# Mutations in a minibinder against ExbD/TolR

Target, the biopolymer transport protein ExbD/TolR from Pseudomonadota (possibly a single domain): MVTLVVDFDNSLTWNGQPINGEADLQAHLREIASGPEASRPEFHLQPNRLADYKTVIHVMADAQRLGVTKLVIVGQEQFADGK

Starting binder, 94 residues: DEKIRKILIELIKVAIESDDDDDDSEETKEKVKKIFKENFKISEEFKELLDEFTDVAVESLKRFKKEAGKNEEAKEEILDLLYQFLKVAFLMQN

Folding the sequences together gives this model.
């Protein structure tokens, strides 16, 4: 299982480590999408309640384009209530 | 959730009606954009993201067609992903 946190300042943290830009994000996404289908991890997107919708949607679009299929938004009730 | 499911069904209809040659055509993209415009209120923020939503939907529908009849688990995961995108789009409208 992989958790990507979108923080209040829209910085990204991949399993507790900072993501440094778009190329880094895409490299991580490609890696989890390239394994055998049965062993691909669930990708959990965890937006902070103050995270920007633009950033959240951009991450989801990148994940989809790069072949991530097991995407789940974690804590979306808090995200919805914060808006 | 009824509205989201209706939209999902309309998107699937677009995928079923398109040939493999038309999967990522401008015609397919325009059909998907029309579905979004008819079912969501267009804000300034939504306009900025409409192209990304369209690209996600088109790519998801392409994968759905590819997996149809072959891999039920992958098909279900693709539909679940589309549902999550539509949910985010709905939340943006307020």

The site is a largely nonpolar stretch of the target formed by Tyr53, Ile57, Met60, Ala61, Leu71 and Ile73, with polar residues such as Lys54, Gln64, Thr69 and Gln76 around it. The binder covers it with helices 3 and 4. All structures and outcomes here are computed predictions, not laboratory measurements.

## Trial 1: threonine in place of Phe53, isoleucine in place of Val56, tyrosine in place of Val88

Predicted affinity after these mutations is improved, and the variant becomes the running best. Binder Val88 touches target Ile57, Met60 and Ile73, whereas the larger tyrosine reaches Pro47, Tyr53, Val56 and Phe79. Binder Thr53 trades packing against target Ile57 for a hydrogen bond to Tyr53, while binder Ile56 covers target Ile57, Met60 and Ala61. Fuller packing may explain the gain, though the binder also shifts and loses a salt bridge to target Lys54.

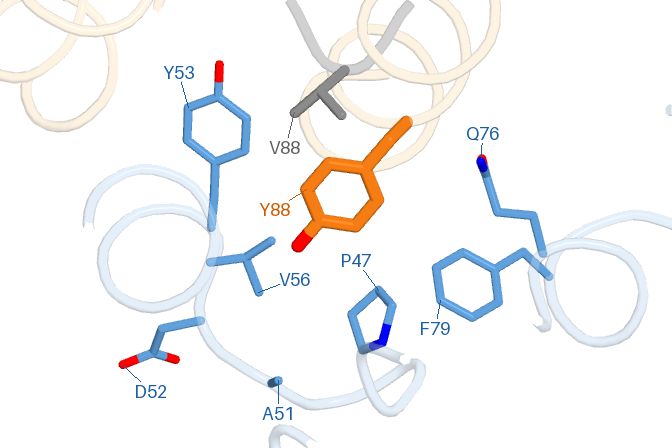
Tyrosine (orange) in place of Val88 (gray), with target residues including Pro47, Tyr53, Val56 and Phe79 in blue. Each close-up shows one of several predicted models, with close polar atoms joined by dashes; the description keeps to bonds found in a majority of the models.

## Trial 2: glutamate in place of Ile56, tyrosine in place of Leu91

In this model, the pair appears to leave the binder far worse at binding, with no reliable placement on the target. In the running best, binder Ile56 lies against target Ile57, Met60 and Ala61, and binder Leu91 against target Phe79. Burying a charge on that nonpolar patch is probably costly, although the bulkier tyrosine may contribute.

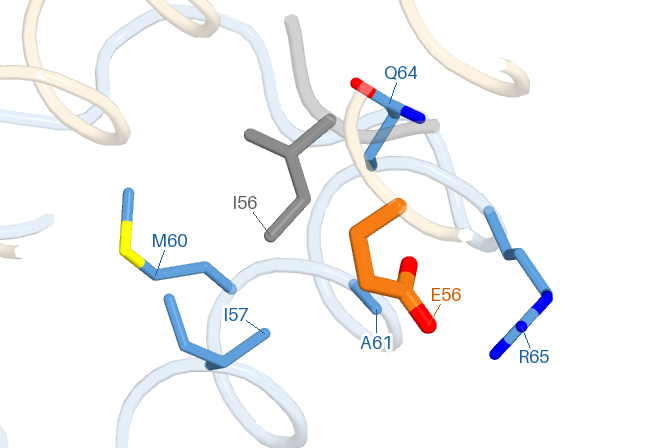
Glutamate in place of Ile56, with target Ile57, Met60, Ala61 and Gln64.

## Trial 3: asparagine in place of Leu49, lysine in place of Phe90

Introducing these mutations raises predicted affinity, and both are kept. Binder Asn49 retains the leucine's contacts with target Tyr53 and Lys54 and adds Ile57. Binder position 90 makes no lasting contact before or after, so lysine may simply suit a spot outside the interface better than phenylalanine.

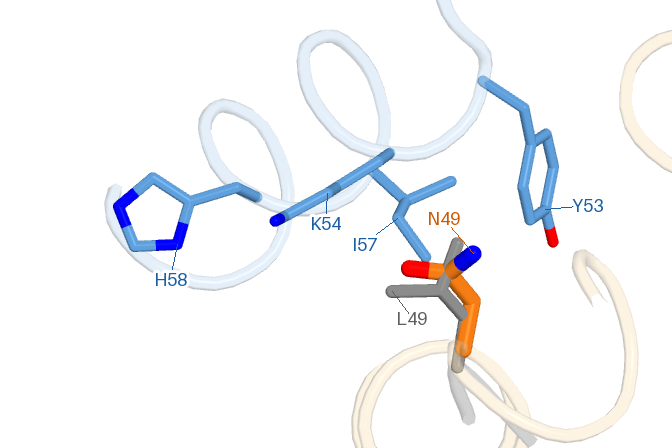
Asparagine in place of Leu49, with target Tyr53, Lys54, Ile57 and His58.

## Trial 4: phenylalanine in place of Asn49, histidine in place of Gln84, lysine in place of Phe85

These mutations, when placed in the running best, shift modelled binding very unfavorably. The binder sits differently and all three positions lose their hold, including Gln84's hydrogen bonds to target Gln76 and Phe85's packing against target Met60. A lysine facing that methionine is one plausible cause.

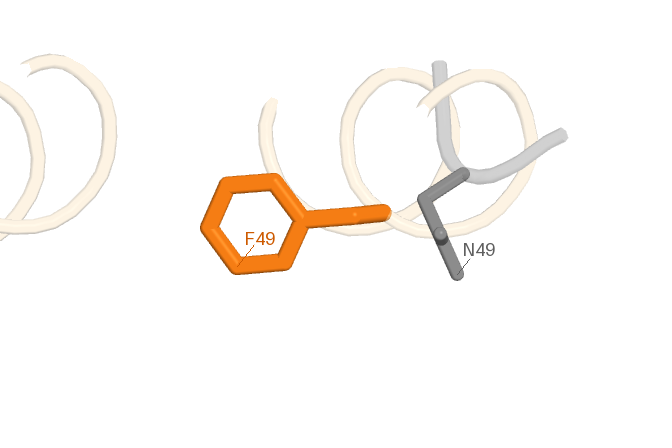
Phenylalanine in place of Asn49, with the old binder laid onto the new pose and no target residue near enough to draw.

## Trial 5: isoleucine in place of Thr53, aspartate in place of Arg63, phenylalanine in place of Tyr88

Computed affinity after these mutations is greatly reduced, and the binder moves on the site. Binder Ile53 lacks the hydroxyl for threonine's hydrogen bond to target Tyr53. The short binder Asp63 loses arginine's bonds to the target backbone at Gln64 and Val68, while binder Phe88 still packs broadly. The lost hydrogen bonds may account for the drop.

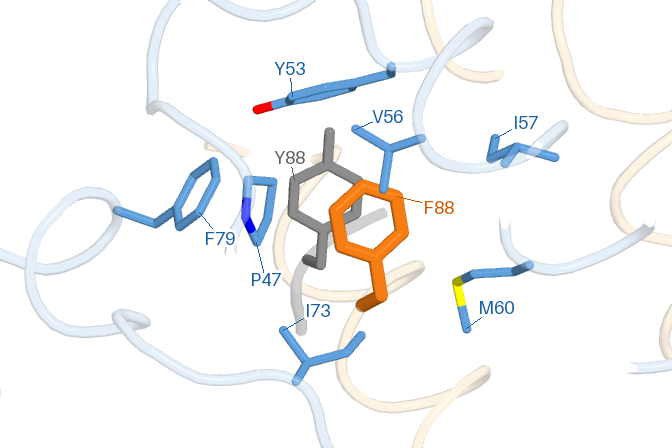
Phenylalanine in place of Tyr88, with target Tyr53, Val56, Ile57, Met60 and Ile73.

## Trial 6: leucine in place of Ala74, phenylalanine in place of Leu81

In this model, the pair appears to make the binder better at binding, and both carry forward. Binder Leu74 reaches target Thr69, where alanine has no steady contact. Binder Phe81 keeps target Met60 and Leu71 and exchanges Ile73 for Gln64. Nearby, binder Glu77 engages target Thr69 and Lys70, suggesting that this end of helix 4 is better seated.

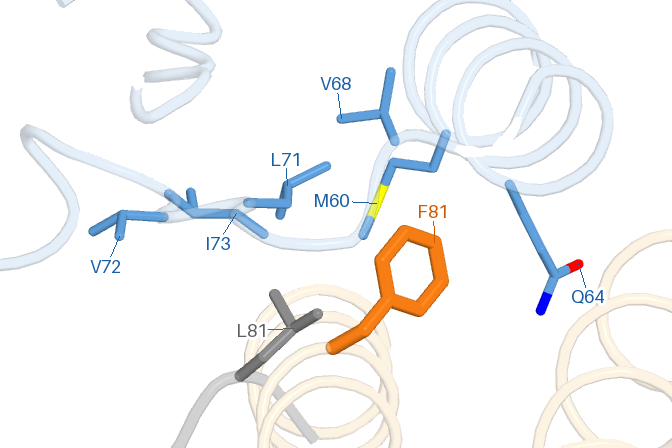
Phenylalanine in place of Leu81, with target Met60, Gln64, Val68 and Leu71.

## Trial 7: histidine in place of Phe85, leucine in place of Lys87

Introducing this pair raises expected affinity, giving a new running best. The partners stay the same: target Met60 for binder position 85 and target Gln76 for position 87, although histidine gives up target Ile57. Small gains and losses occur elsewhere, and the contacts do not clearly explain the improvement.

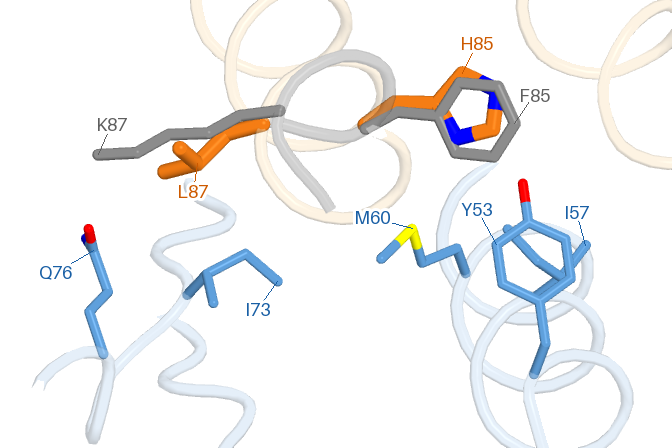
Histidine in place of Phe85 and leucine in place of Lys87, with target Ile57, Met60 and Gln76.

## Trial 8: leucine in place of Glu45, alanine in place of Gln84, valine in place of Asn94

Placed in the running best, these mutations shift predicted binding unfavorably. Binder Gln84 lies along target Leu71 and Val72 and hydrogen-bonds to the Ile73 backbone, but alanine only grazes that strand. Binder Leu45 loses glutamate's bond to the backbone of target Tyr53, and binder position 94 stays out of contact. Losing these backbone anchors is the likely cost.

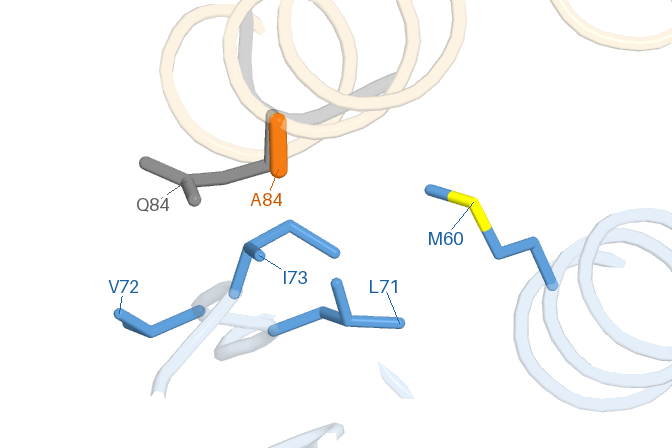
Alanine in place of Gln84, with target Met60, Leu71, Val72 and Ile73.

## Trial 9: alanine in place of Val58, isoleucine in place of Leu82

Predicted affinity after this pair is reduced. Neither position touches the target consistently, before or after, so direct contacts offer no explanation. The mutations may disturb the packing of the binder's own helices.

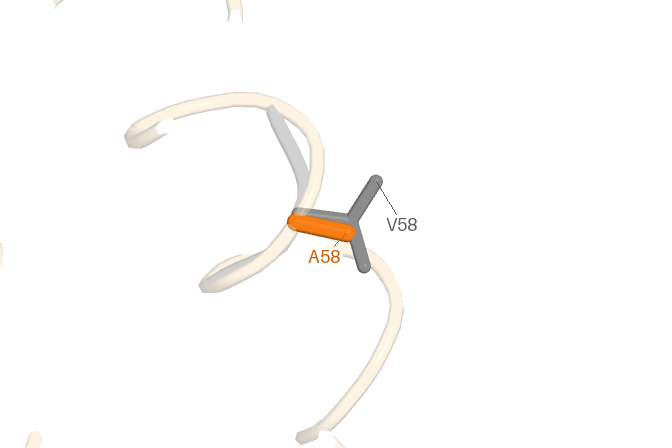
Alanine in place of Val58, with no target residue near enough to draw.

## Trial 10: leucine in place of Glu77, serine in place of Ala89, arginine in place of Gln93

In this model, these mutations appear to leave the binder much worse at binding, and its position becomes uncertain. Leucine cannot reproduce binder Glu77's hydrogen bond to target Thr69. That seems the likeliest cause, since binder Ala89 only brushes target Tyr53 and binder Gln93 has no regular partner.

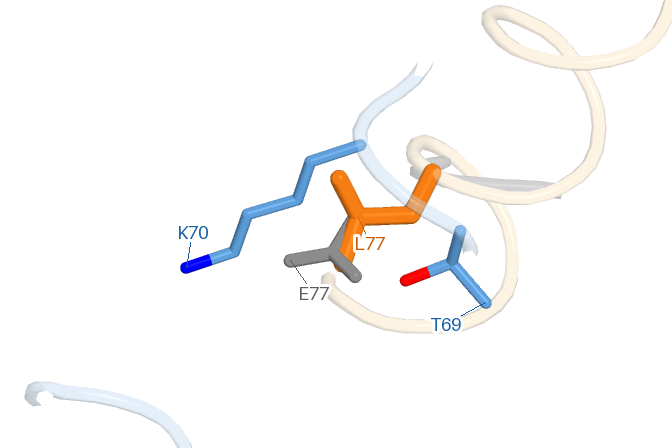
Leucine in place of Glu77, laid onto the earlier design's pose, with target Thr69 and Lys70.

## Trial 11: lysine in place of Glu77, glutamate in place of Gln84, arginine in place of Leu87

Introducing these mutations lowers computed affinity. Binder Lys77 loses the hydrogen bond to target Thr69 and brings a positive charge close to target Lys70, which probably repels it. Binder Glu84 and Arg87 are both modelled bonding to the backbone of target Ile73, but leucine's packing against target Gln76 is gone.

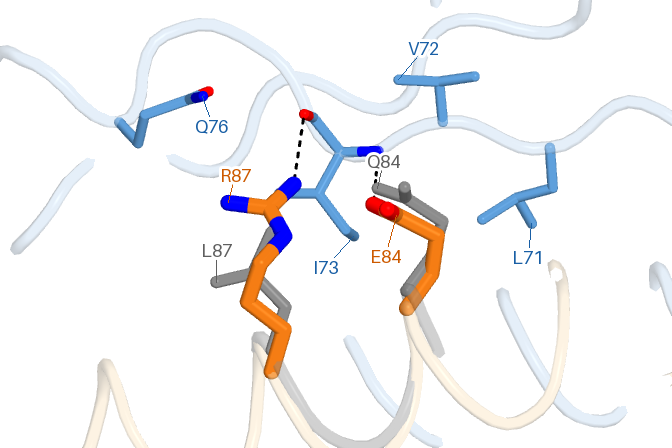
Glutamate in place of Gln84 and arginine in place of Leu87, with target Leu71, Val72, Ile73 and Gln76.

## Trial 12: tryptophan in place of Asn49, asparagine in place of Leu87, phenylalanine in place of Tyr88

In the running best, this set shifts modelled binding sharply for the worse. Binder Trp49 keeps target Tyr53 and Lys54, and binder Asn87 swaps packing for a hydrogen bond at target Gln76. Binder Phe88 loses target Pro47 and Met60 while gaining Phe79. The tyrosine hydroxyl may matter, but these modest changes do not fully explain so large a drop.

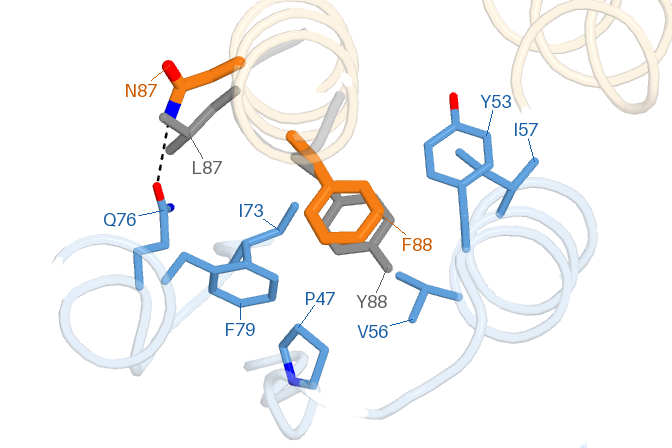
Phenylalanine in place of Tyr88 and asparagine in place of Leu87, with target Pro47, Tyr53, Gln76 and Phe79.

## Trial 13: asparagine in place of Gln84, methionine in place of Ala89

Expected affinity after this pair is about unchanged, and the running best stays. Binder Asn84 keeps the bond to the backbone of target Ile73 and adds one at Leu71, so a shorter amide seems adequate. Binder Met89, like alanine, only skims target Tyr53.

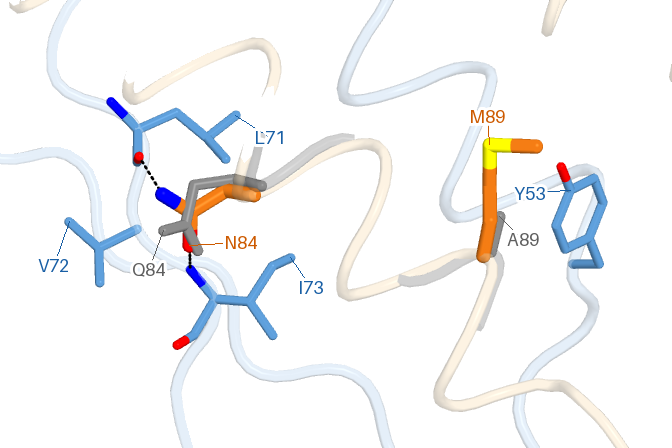
Asparagine in place of Gln84 and methionine in place of Ala89, with target Tyr53, Leu71, Val72 and Ile73.

## Trial 14: threonine in place of Glu77, isoleucine in place of Leu91

In this model, the pair appears to leave the binder far worse at binding. Binder Thr77 touches target Thr69 but loses the hydrogen bond and the contact with Lys70. Binder Ile91 keeps target Phe79 and adds Gln76. The missing carboxylate may be responsible, as may the poorer fit of beta-branched residues in a helix.

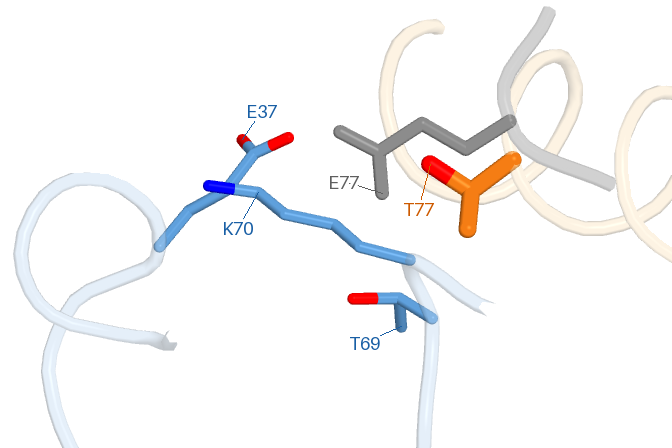
Threonine in place of Glu77, with target Glu37, Thr69 and Lys70.

## Trial 15: aspartate in place of Glu45, lysine in place of Glu59, alanine in place of Leu91

Introducing these mutations greatly lowers predicted affinity. The shorter binder Asp45 loses the bond to the backbone of target Tyr53, and binder Ala91 offers target Phe79 less surface. Binder Lys59 still touches target Gln64, but binder Ile56 and Ser60 lose their hydrogen bonds to it. These losses may add up.

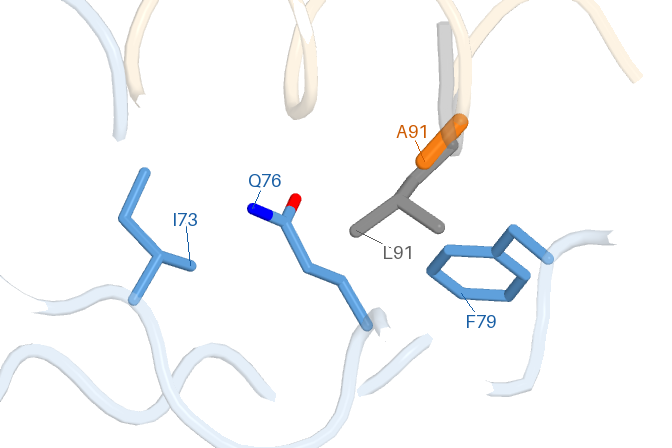
Alanine in place of Leu91, with target Ile73, Gln76 and Phe79.

## Trial 16: leucine in place of Glu52, lysine in place of Asn94

This pair, when placed in the running best, leaves modelled binding about where it was and is not kept. Binder Leu52 meets target Ile57 and Ala61 just as glutamate does, suggesting that charge matters little here. Binder position 94 still has no steady partner.

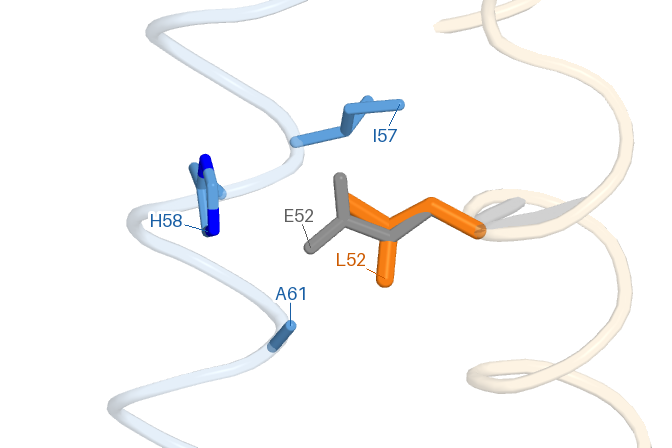
Leucine in place of Glu52, with target Ile57, His58 and Ala61.

## Trial 17: serine in place of Asp1, methionine in place of Phe46, lysine in place of Arg63

Predicted affinity after these mutations is improved, and all are kept. Binder Met46 preserves the contact with target Tyr53, binder Lys63 preserves the bond to the backbone of target Gln64, and binder position 1 lies outside the interface. Binder Phe81 regains target Met60, but that also happens in poorer variants, so the gain has no clear explanation.

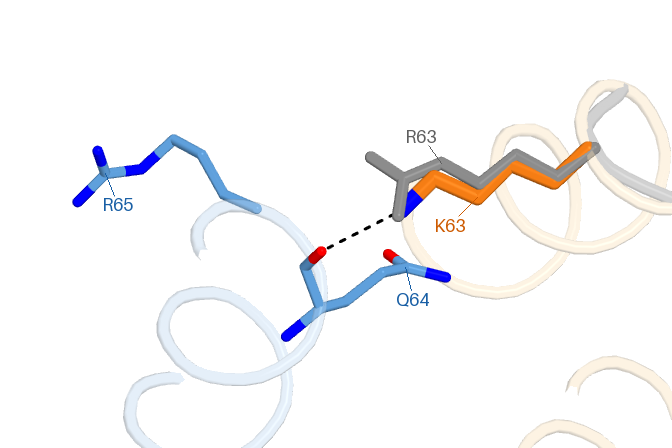
Lysine in place of Arg63, with target Gln64 and Arg65.

## The best design

The best design combines the mutations of trials 1, 3, 6, 7 and 17. It is predicted to bind far better than the starting binder, with a confidently modelled interface.

Final sequence: SEKIRKILIELIKVAIESDDDDDDSEETKEKVKKIFKENFKISEEMKENLDETTDIAVESLKKFKKEAGKNEELKEEILDFLYQHLLYAKLMQN

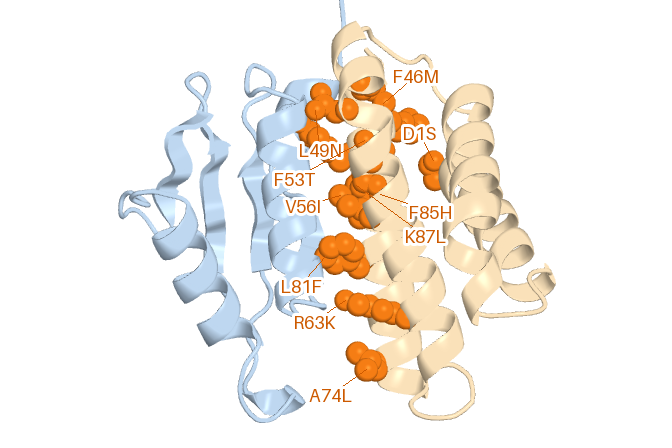
The final complex, with the target in pale blue, the binder in pale orange and side chains that differ from the start as orange spheres.

## What this target wants from a binder

The predictions favor nonpolar and aromatic packing across the middle of the site. Binder Ile56 covers target Ile57, Met60 and Ala61, binder Phe81 covers target Met60 and Leu71, and binder Tyr88 covers target Pro47, Tyr53 and Val56. Binder leucines 74, 87 and 91 extend the packing to target Thr69, Gln76 and Phe79.

Around this they favor hydrogen bonds, often to the target's backbone. The binder supplies Glu45 and Thr53 for target Tyr53, a long basic residue at 63 for target Gln64, glutamate at 77 for target Thr69, and an amide at 84 for target Ile73.

Because every trial combines mutations, preferences at single positions remain inferences. The most consistent warnings are against replacing binder Glu77, Tyr88 or Leu91, since every variant that does so is predicted to bind worse. The predictions also discourage charged residues at binder positions 56 and 85, side chains that cannot keep the backbone bonds, and assuming that positions away from the target, such as 58 and 82, are free to change.